Tuning a nanobody against a peptidase C39-like domain

The target, a peptidase C39-like domain-containing protein from Pseudomonadota: MPNLTFQQFTGLSCGAACLLVAAKELGIAQMPDMTGSGVPNTGMWIGQPLELSNGCERAIYAVTANGVDTYSMPDGIARAGQMLGLDVSVSMSGCVVPKVLEWKYPNVRDQLDELGVEILSGTPALAENERMLVAVGIGGLGLHWVLYRSDGTYMDPAYARNYTCSLWGMGQLGVLRYIDTGIYVVVGTPTV

The starting nanobody: QVQLQESGGGLVQAGGSLRLSCAASGRGSKFGIMGWFRQAPGKEREFVAAIKMIAGNTKYVDSVKGRFTISRDNSKNTVYLEMNSLKPEDTAVYYCGARRSRPNAGLSVDDFKYWGQGTQVTVSS

Backbone model:
Amino acid sequence: MPNLTFQQFTGLSCGAACLLVAAKELGIAQMPDMTGSGVPNTGMWIGQPLELSNGCERAIYAVTANGVDTYSMPDGIARAGQMLGLDVSVSMSGCVVPKVLEWKYPNVRDQLDELGVEILSGTPALAENERMLVAVGIGGLGLHWVLYRSDGTYMDPAYARNYTCSLWGMGQLGVLRYIDTGIYVVVGTPTV
Amino acid sequence: QVQLQESGGGLVQAGGSLRLSCAASGRGSKFGIMGWFRQAPGKEREFVAAIKMIAGNTKYVDSVKGRFTISRDNSKNTVYLEMNSLKPEDTAVYYCGARRSRPNAGLSVDDFKYWGQGTQVTVSS
Repeated sequence: MPNLTFQQFTGLSCGAACLLVAAKELGIAQMPDMTGSGVPNTGMWIGQPLELSNGCERAIYAVTANGVDTYSMPDGIARAGQMLGLDVSVSMSGCVVPKVLEWKYPNVRDQLDELGVEILSGTPALAENERMLVAVGIGGLGLHWVLYRSDGTYMDPAYARNYTCSLWGMGQLGVLRYIDTGIYVVVGTPTV
Repeated sequence: QVQLQESGGGLVQAGGSLRLSCAASGRGSKFGIMGWFRQAPGKEREFVAAIKMIAGNTKYVDSVKGRFTISRDNSKNTVYLEMNSLKPEDTAVYYCGARRSRPNAGLSVDDFKYWGQGTQVTVSS
């Protein structure tokens, strides 16, 4: 599968856009039943081809953001990844940024536990059949998601562009550098 | 402490049916994948069926396809194995197994970290 690109539908849908690209690259062919997420009005997508489209992104975003108009958190991304049929784990590297996340969003770890997702320490090394969503900081308080691949490339859904440079070579408006938060969602080809 | 409790085993005539249940309980007992394995006398424990607890996707060993159905009830944290058209070769101790979700983990015995005590299924000819 070639390295795909896709532009996020809104400023908040970056996590859903990354997950859609990852799912497509990992061979997910059809949109699953996402109605069990408790998010309304996702039933029209059941069984439709998984396409790099605003419709598929919007259906995924409904799950990743828990039906509200916010940034997606790791638990929402993990839930949508599992509903797409991917195998999912979450990894946290360093202690300061993950602890701030737990303090500010205490339900994330509980939700990951309820999803049966393994929570690991450290920066993942990816197998060829894995993709990683990387939470990056922008300007100290902004949050963004980019997709990282085992070949060392990134896809940034803000610009629908692949990058071969490090996160330091990426950034919004050419001056706002992305800072790796140490929060990662790893998805992989399904075993079931 | 996580506990997996199987039930529903027993003695049945060939061609008959049984339904196994496995209830998971205790702290940390939510799993991404649950499944059934079996061990016949003199043989190694082998994979029978698995289900993704969130997505509902299933996988079966070839010898039971079309005869066995795995399902789950997330409200009870329970998985089921509906076994139809049973054959004497299905005679084994059936074990419930569970693991958390992680990319590149498989469906072998070594991939599953949590196990029940097993329930005997005996199919008479």

The site centers on the target's Asp87–Ser89 strand and Gly116–Glu118 loop, flanked by helix residues Gln82, Asp113 and Glu114 and by C-terminal Val192. All three nanobody binding loops reach it, with CDR3 lying across the middle. Numbering is sequential along each chain, not by an antibody scheme.

Every structure and outcome here is a prediction, with no measurement behind it. Each trial mutates the incumbent, the best nanobody so far.

Trial 1 changes asparagine 57 to tryptophan and proline 103 to threonine. Asn57 rests on target Val192, while Pro103 nestles among target Asp87–Ser89, Glu130 and Val186–Gly188. True or false: these mutations cost binding.

Result: True, predicted binding falls sharply. No reliable pose emerges. Disturbing the proline's snug fit is a plausible cause, but either mutation could be responsible.

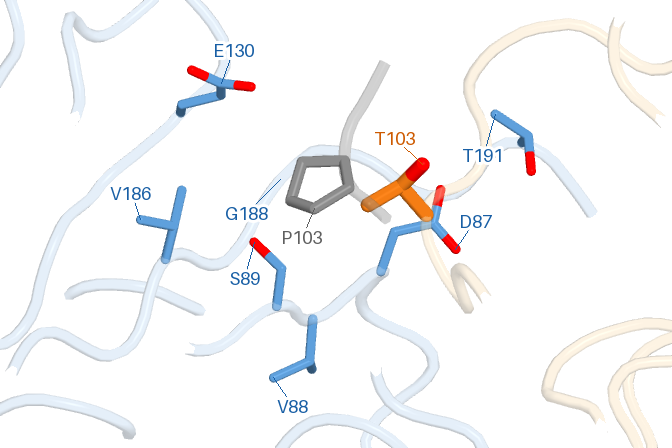
Proline 103 to threonine, overlaid on the incumbent's pose near target Asp87, Glu130 and Val186, with old side chains gray, new ones orange and target residues blue. Here and below, any dashes link polar atoms that lie close in one sampled model; the text follows the consensus of the predictions, so the two can differ.

Trial 2 changes arginine 102, which lies against target Glu118, to tyrosine. Is this likely to harm binding?

Result: Yes, it is predicted to be harmful. Tyrosine still touches Glu118, but the neighboring Pro103 loses target Gly188. A positive charge probably suits this acidic spot better.

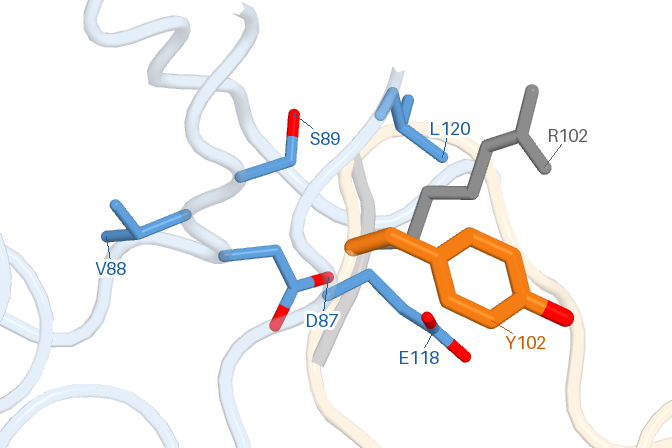
Arginine 102 to tyrosine, with target Glu118 and Leu120.

Trial 3 changes lysine 52 and asparagine 57 to valine. Both touch target Val192, and Lys52 also forms a salt bridge with target Asp87 and a hydrogen bond to the Gly85 backbone. Is this a stronger or weaker candidate?

Result: Much weaker, by prediction. Both valines touch Val192, but the lysine's polar bonds vanish. Hydrophobic contact seems a poor substitute, though the mutations are not tested separately.

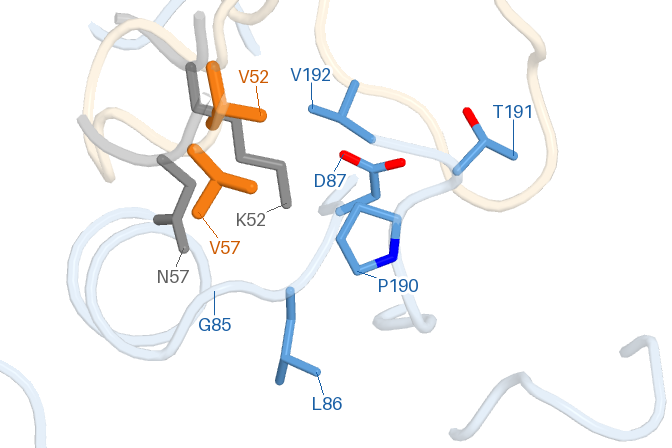
Lysine 52 and asparagine 57 to valine, with target Gly85, Asp87 and Val192.

Trial 4 changes lysine 52 to isoleucine and serine 101 to alanine. Lys52 pairs with target Asp87, and the Ser101 hydroxyl bonds to the target's Val88 backbone. Is binding unaffected?

Result: No, predicted binding drops steeply, and the model cannot place the nanobody with confidence. Neither new side chain can form hydrogen bonds, so either loss may matter.

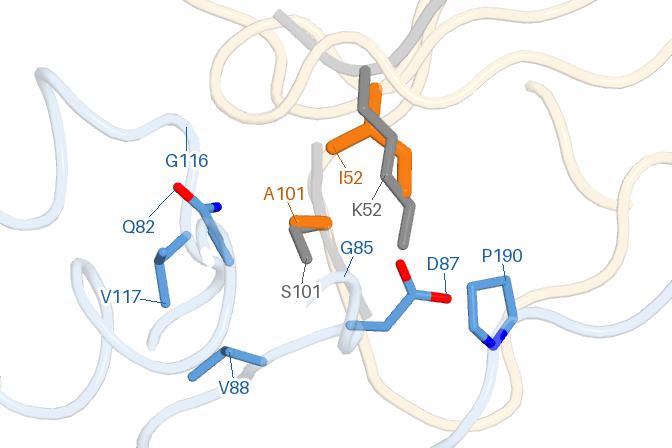
Serine 101 to alanine and lysine 52 to isoleucine, with target Asp87 and Val88.

Trial 5 changes glycine 32 to tyrosine. The glycine only grazes target Gln82, Leu115 and Gly116. Does the larger residue improve complementarity?

Result: No, modelled binding is far worse. Tyr32 hydrogen bonds to target Asp87 and the Leu86 backbone, but the nanobody's Lys52 gives up its Asp87 salt bridge to Arg99, and its Ile54 loses target Gln82. The ring apparently crowds out existing contacts.

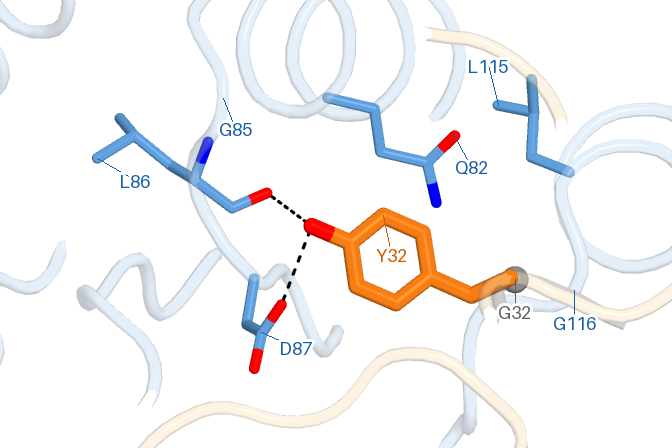
Glycine 32 to tyrosine, with target Gln82, Leu86 and Asp87.

Trial 6 changes lysine 59, which brushes target Thr191 and Val192, to valine. Does this tighten or loosen the grip?

Result: It loosens the predicted grip. Valine makes no lasting contact, and the nanobody's Lys52 and Asn57 both lose target Val192. The long lysine may help hold the target's tail against CDR2.

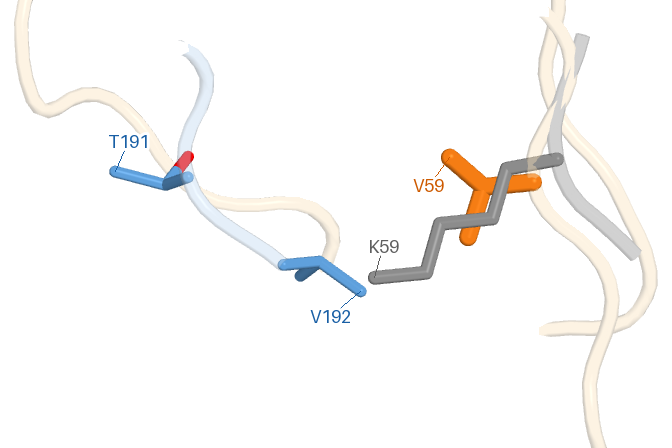
Lysine 59 to valine, with target Thr191 and Val192.

Trial 7 changes glycine 28 to lysine and alanine 55 to glycine. Gly28 has no steady contact, and Ala55 skims target Gln82, Met83 and Gly85. True or false: this pair costs binding.

Result: False, predicted binding improves, and this becomes the incumbent. Lys28 reaches target Asp113, although the nanobody's Arg100 loses its salt bridge there. Gly55 sits clear of the target. Either added positive charge or a more flexible CDR2 could explain the gain.

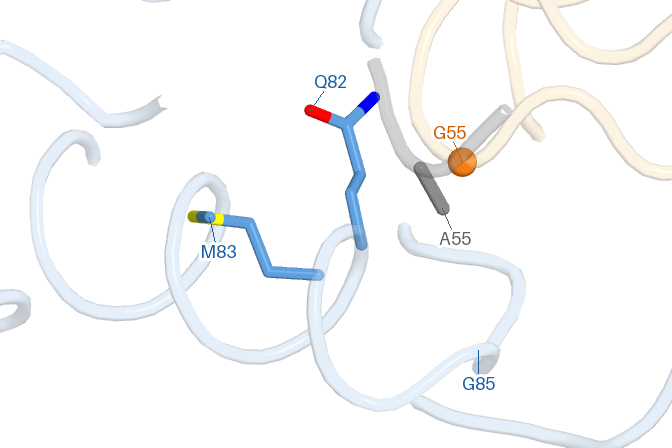
Alanine 55 to glycine, with target Gln82, Met83 and Gly85.

Trial 8 changes serine 101 to histidine and asparagine 104 to lysine. Ser101 bonds to the target backbone at Val88, Gly116 and Glu118, and Asn104 to target Asn129 and Glu130. Is harm likely?

Result: Yes, severe harm is predicted, with no dependable pose. Histidine may be too bulky for the serine's niche, but the lysine cannot be cleared of blame.

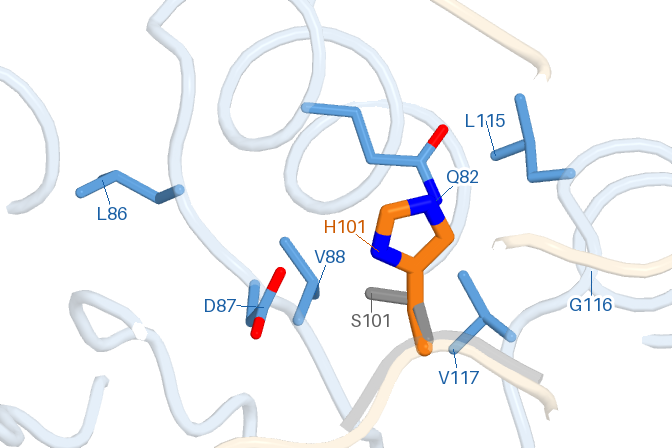
Serine 101 to histidine, with target Gln82, Val88 and Gly116.

Trial 9 changes lysine 28 to arginine and serine 101 to aspartate. Lys28 touches target Asp113, and Ser101 bonds to the target backbone near Asp87. Is this candidate stronger or weaker?

Result: Stronger, the model suggests, and it becomes the incumbent. Arg28 forms a salt bridge with Asp113. Asp101 keeps the backbone bonds and adds a hydrogen bond to target Gln82, while the nanobody's Lys52 gains one to the target's Leu86 backbone. Together these apparently outweigh placing Asp101 beside the like-charged Asp87.

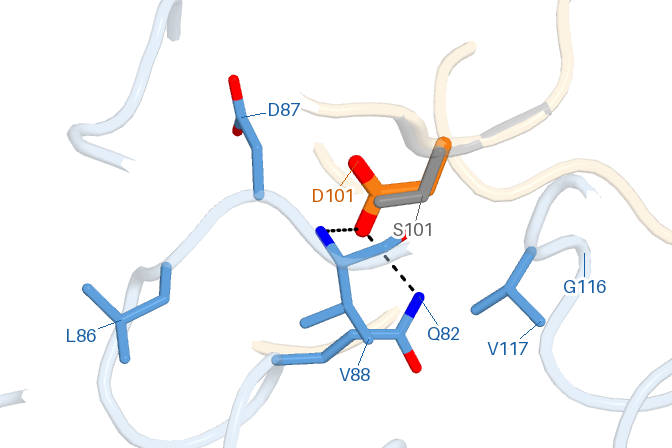
Serine 101 to aspartate, with target Gln82, Asp87 and Val88.

Trial 10 changes proline 103 to leucine. The proline fills the hollow lined by target Asp87–Ser89, Glu130 and Val186–Gly188. Does binding stay the same?

Result: No, computed binding drops heavily. Leucine gains a backbone bond to target Ser89 but no longer packs against Val88 or Gly188, and the nanobody's Lys30 loses a salt bridge to target Glu114. Proline's compact, rigid ring probably both fits the hollow and shapes the loop.

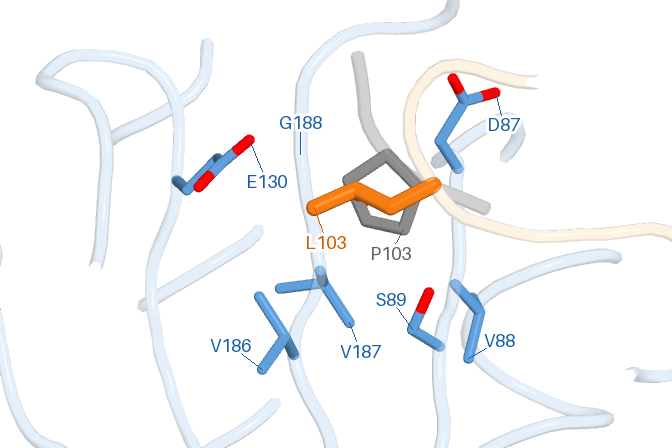
Proline 103 to leucine, with target Val88, Ser89, Val186 and Gly188.

Trial 11 changes aspartate 101 back to serine and alanine 105 to serine. Asp101 bonds to target Gln82, and Ala105 just reaches target Thr191. Does complementarity improve?

Result: No, predicted binding worsens. The Ser105 backbone bonds to Thr191, but Ser101 lacks the Gln82 bond and the packing against target Asp87, Val88 and Val117. This supports a role for the aspartate, though the second mutation clouds the comparison.

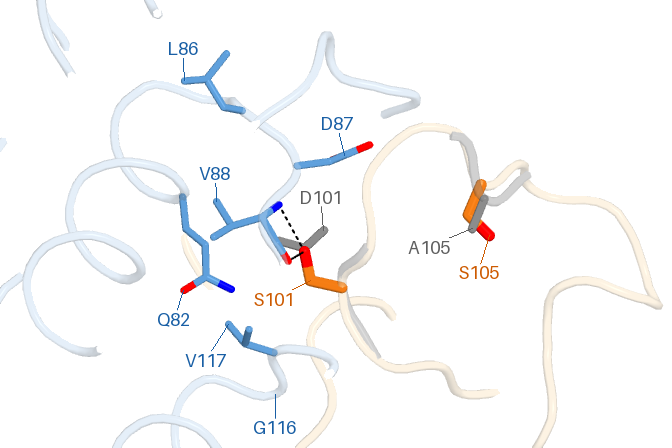
Aspartate 101 to serine and alanine 105 to serine, with target Gln82, Asp87 and Val88.

Trial 12 changes threonine 58 to valine and proline 103 to tryptophan. Thr58 is at the fringe of target Val192, and Pro103 occupies its hollow beside target Val88. Does the grip tighten or loosen?

Result: It is predicted to loosen greatly, leaving no credible pose. Given the leucine result, the oversized tryptophan is the likelier cause.

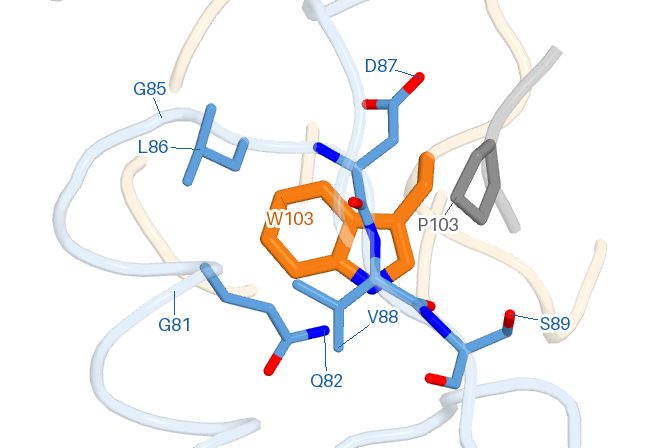
Proline 103 to tryptophan, overlaid on the incumbent's pose near target Asp87, Val88 and Ser89.

Trial 13 changes asparagine 57 to phenylalanine. Asn57 touches target Val192 and bonds to its backbone. True or false: this costs binding.

Result: False, the model shows a gain, and this becomes the incumbent. Phe57 leaves Val192 and settles on target Leu84 and Gly85. Covering that patch with a nonpolar ring seems worth more than the lost hydrogen bond.

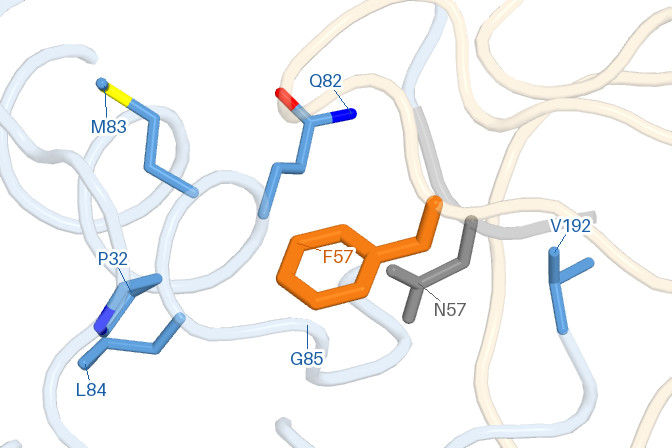
Asparagine 57 to phenylalanine, with target Leu84, Gly85 and Val192.

Trial 14 changes arginine 28 to aspartate and asparagine 104 to arginine. Arg28 pairs with target Asp113, and Asn104 bonds to target Asn129 and Glu130. Is this likely to be harmful?

Result: No, it is predicted to be about neutral, and the incumbent stays. Asp28 loses contact, while Arg104 forms a salt bridge with Glu130 and bonds to the target's Ala125 backbone. The effects may cancel, or both positions may simply be tolerant.

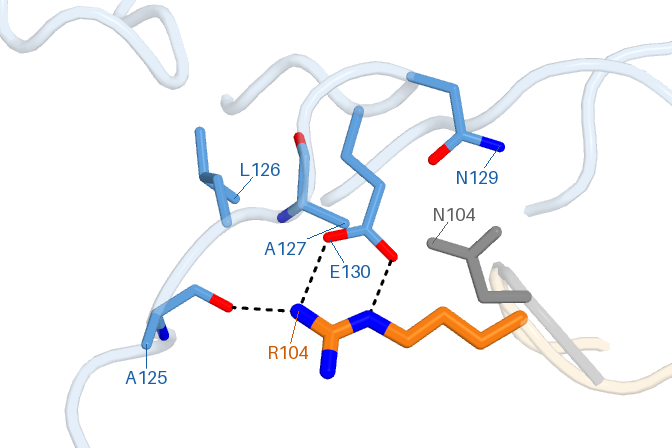
Asparagine 104 to arginine, with target Ala125, Asn129 and Glu130.

Trial 15 changes isoleucine 33 to valine and aspartate 101 to leucine. Ile33 leans on target Val192, and Asp101 bonds to target Gln82 and the Val88 backbone. Is this candidate stronger or weaker?

Result: Far weaker in the prediction. Val33 scarcely reaches Val192. Leu101 keeps the main-chain bonds to target Gly116 and Glu118 but loses the side-chain hydrogen bonds. Lost polarity is a likely cause, though the shorter valine may contribute.

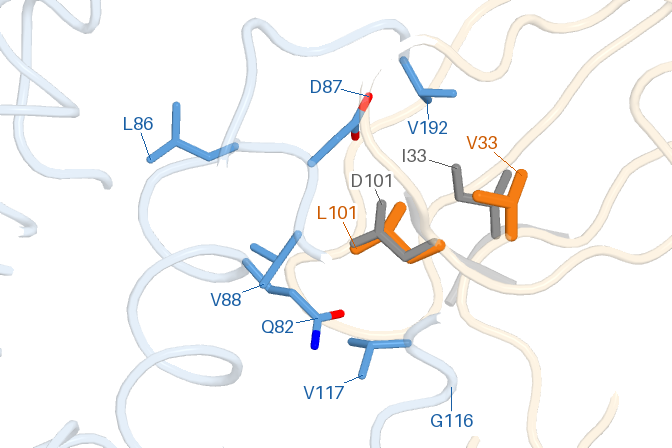
Aspartate 101 to leucine and isoleucine 33 to valine, with target Gln82, Val88 and Val192.

The best design comes from trial 13 and carries Arg28, Gly55, Phe57 and Asp101. Its modelled interface is confident, and its predicted binding is far better than the starting nanobody's.

The final sequence: QVQLQESGGGLVQAGGSLRLSCAASGRRSKFGIMGWFRQAPGKEREFVAAIKMIGGFTKYVDSVKGRFTISRDNSKNTVYLEMNSLKPEDTAVYYCGARRDRPNAGLSVDDFKYWGQGTQVTVSS

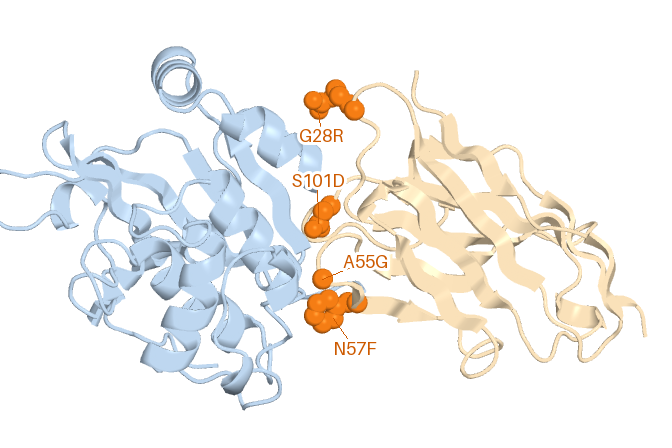
The final complex, with the target pale blue, the nanobody pale orange and side chains that differ from the start as orange spheres.

For this target, the predictions favor a CDR3 anchored by proline at 103 and a small hydrogen-bonding residue at 101, preferably aspartate, reaching target Gln82 and the Val88 backbone. Around that core they favor positive side chains facing the target's acids: Lys52 at Asp87, Arg102 at Glu118 and, less certainly, Arg28 at Asp113. They also favor phenylalanine at 57 over target Leu84 and Gly85, and a long lysine at 59 beside target Val192. Positions 28 and 104 appear to allow some trading.

The designs that fare badly add bulk at 32, replace the proline at 103 or, in paired mutations, put nonpolar residues at 52 or 101. In these models, a new contact seldom pays when it disrupts the central ones.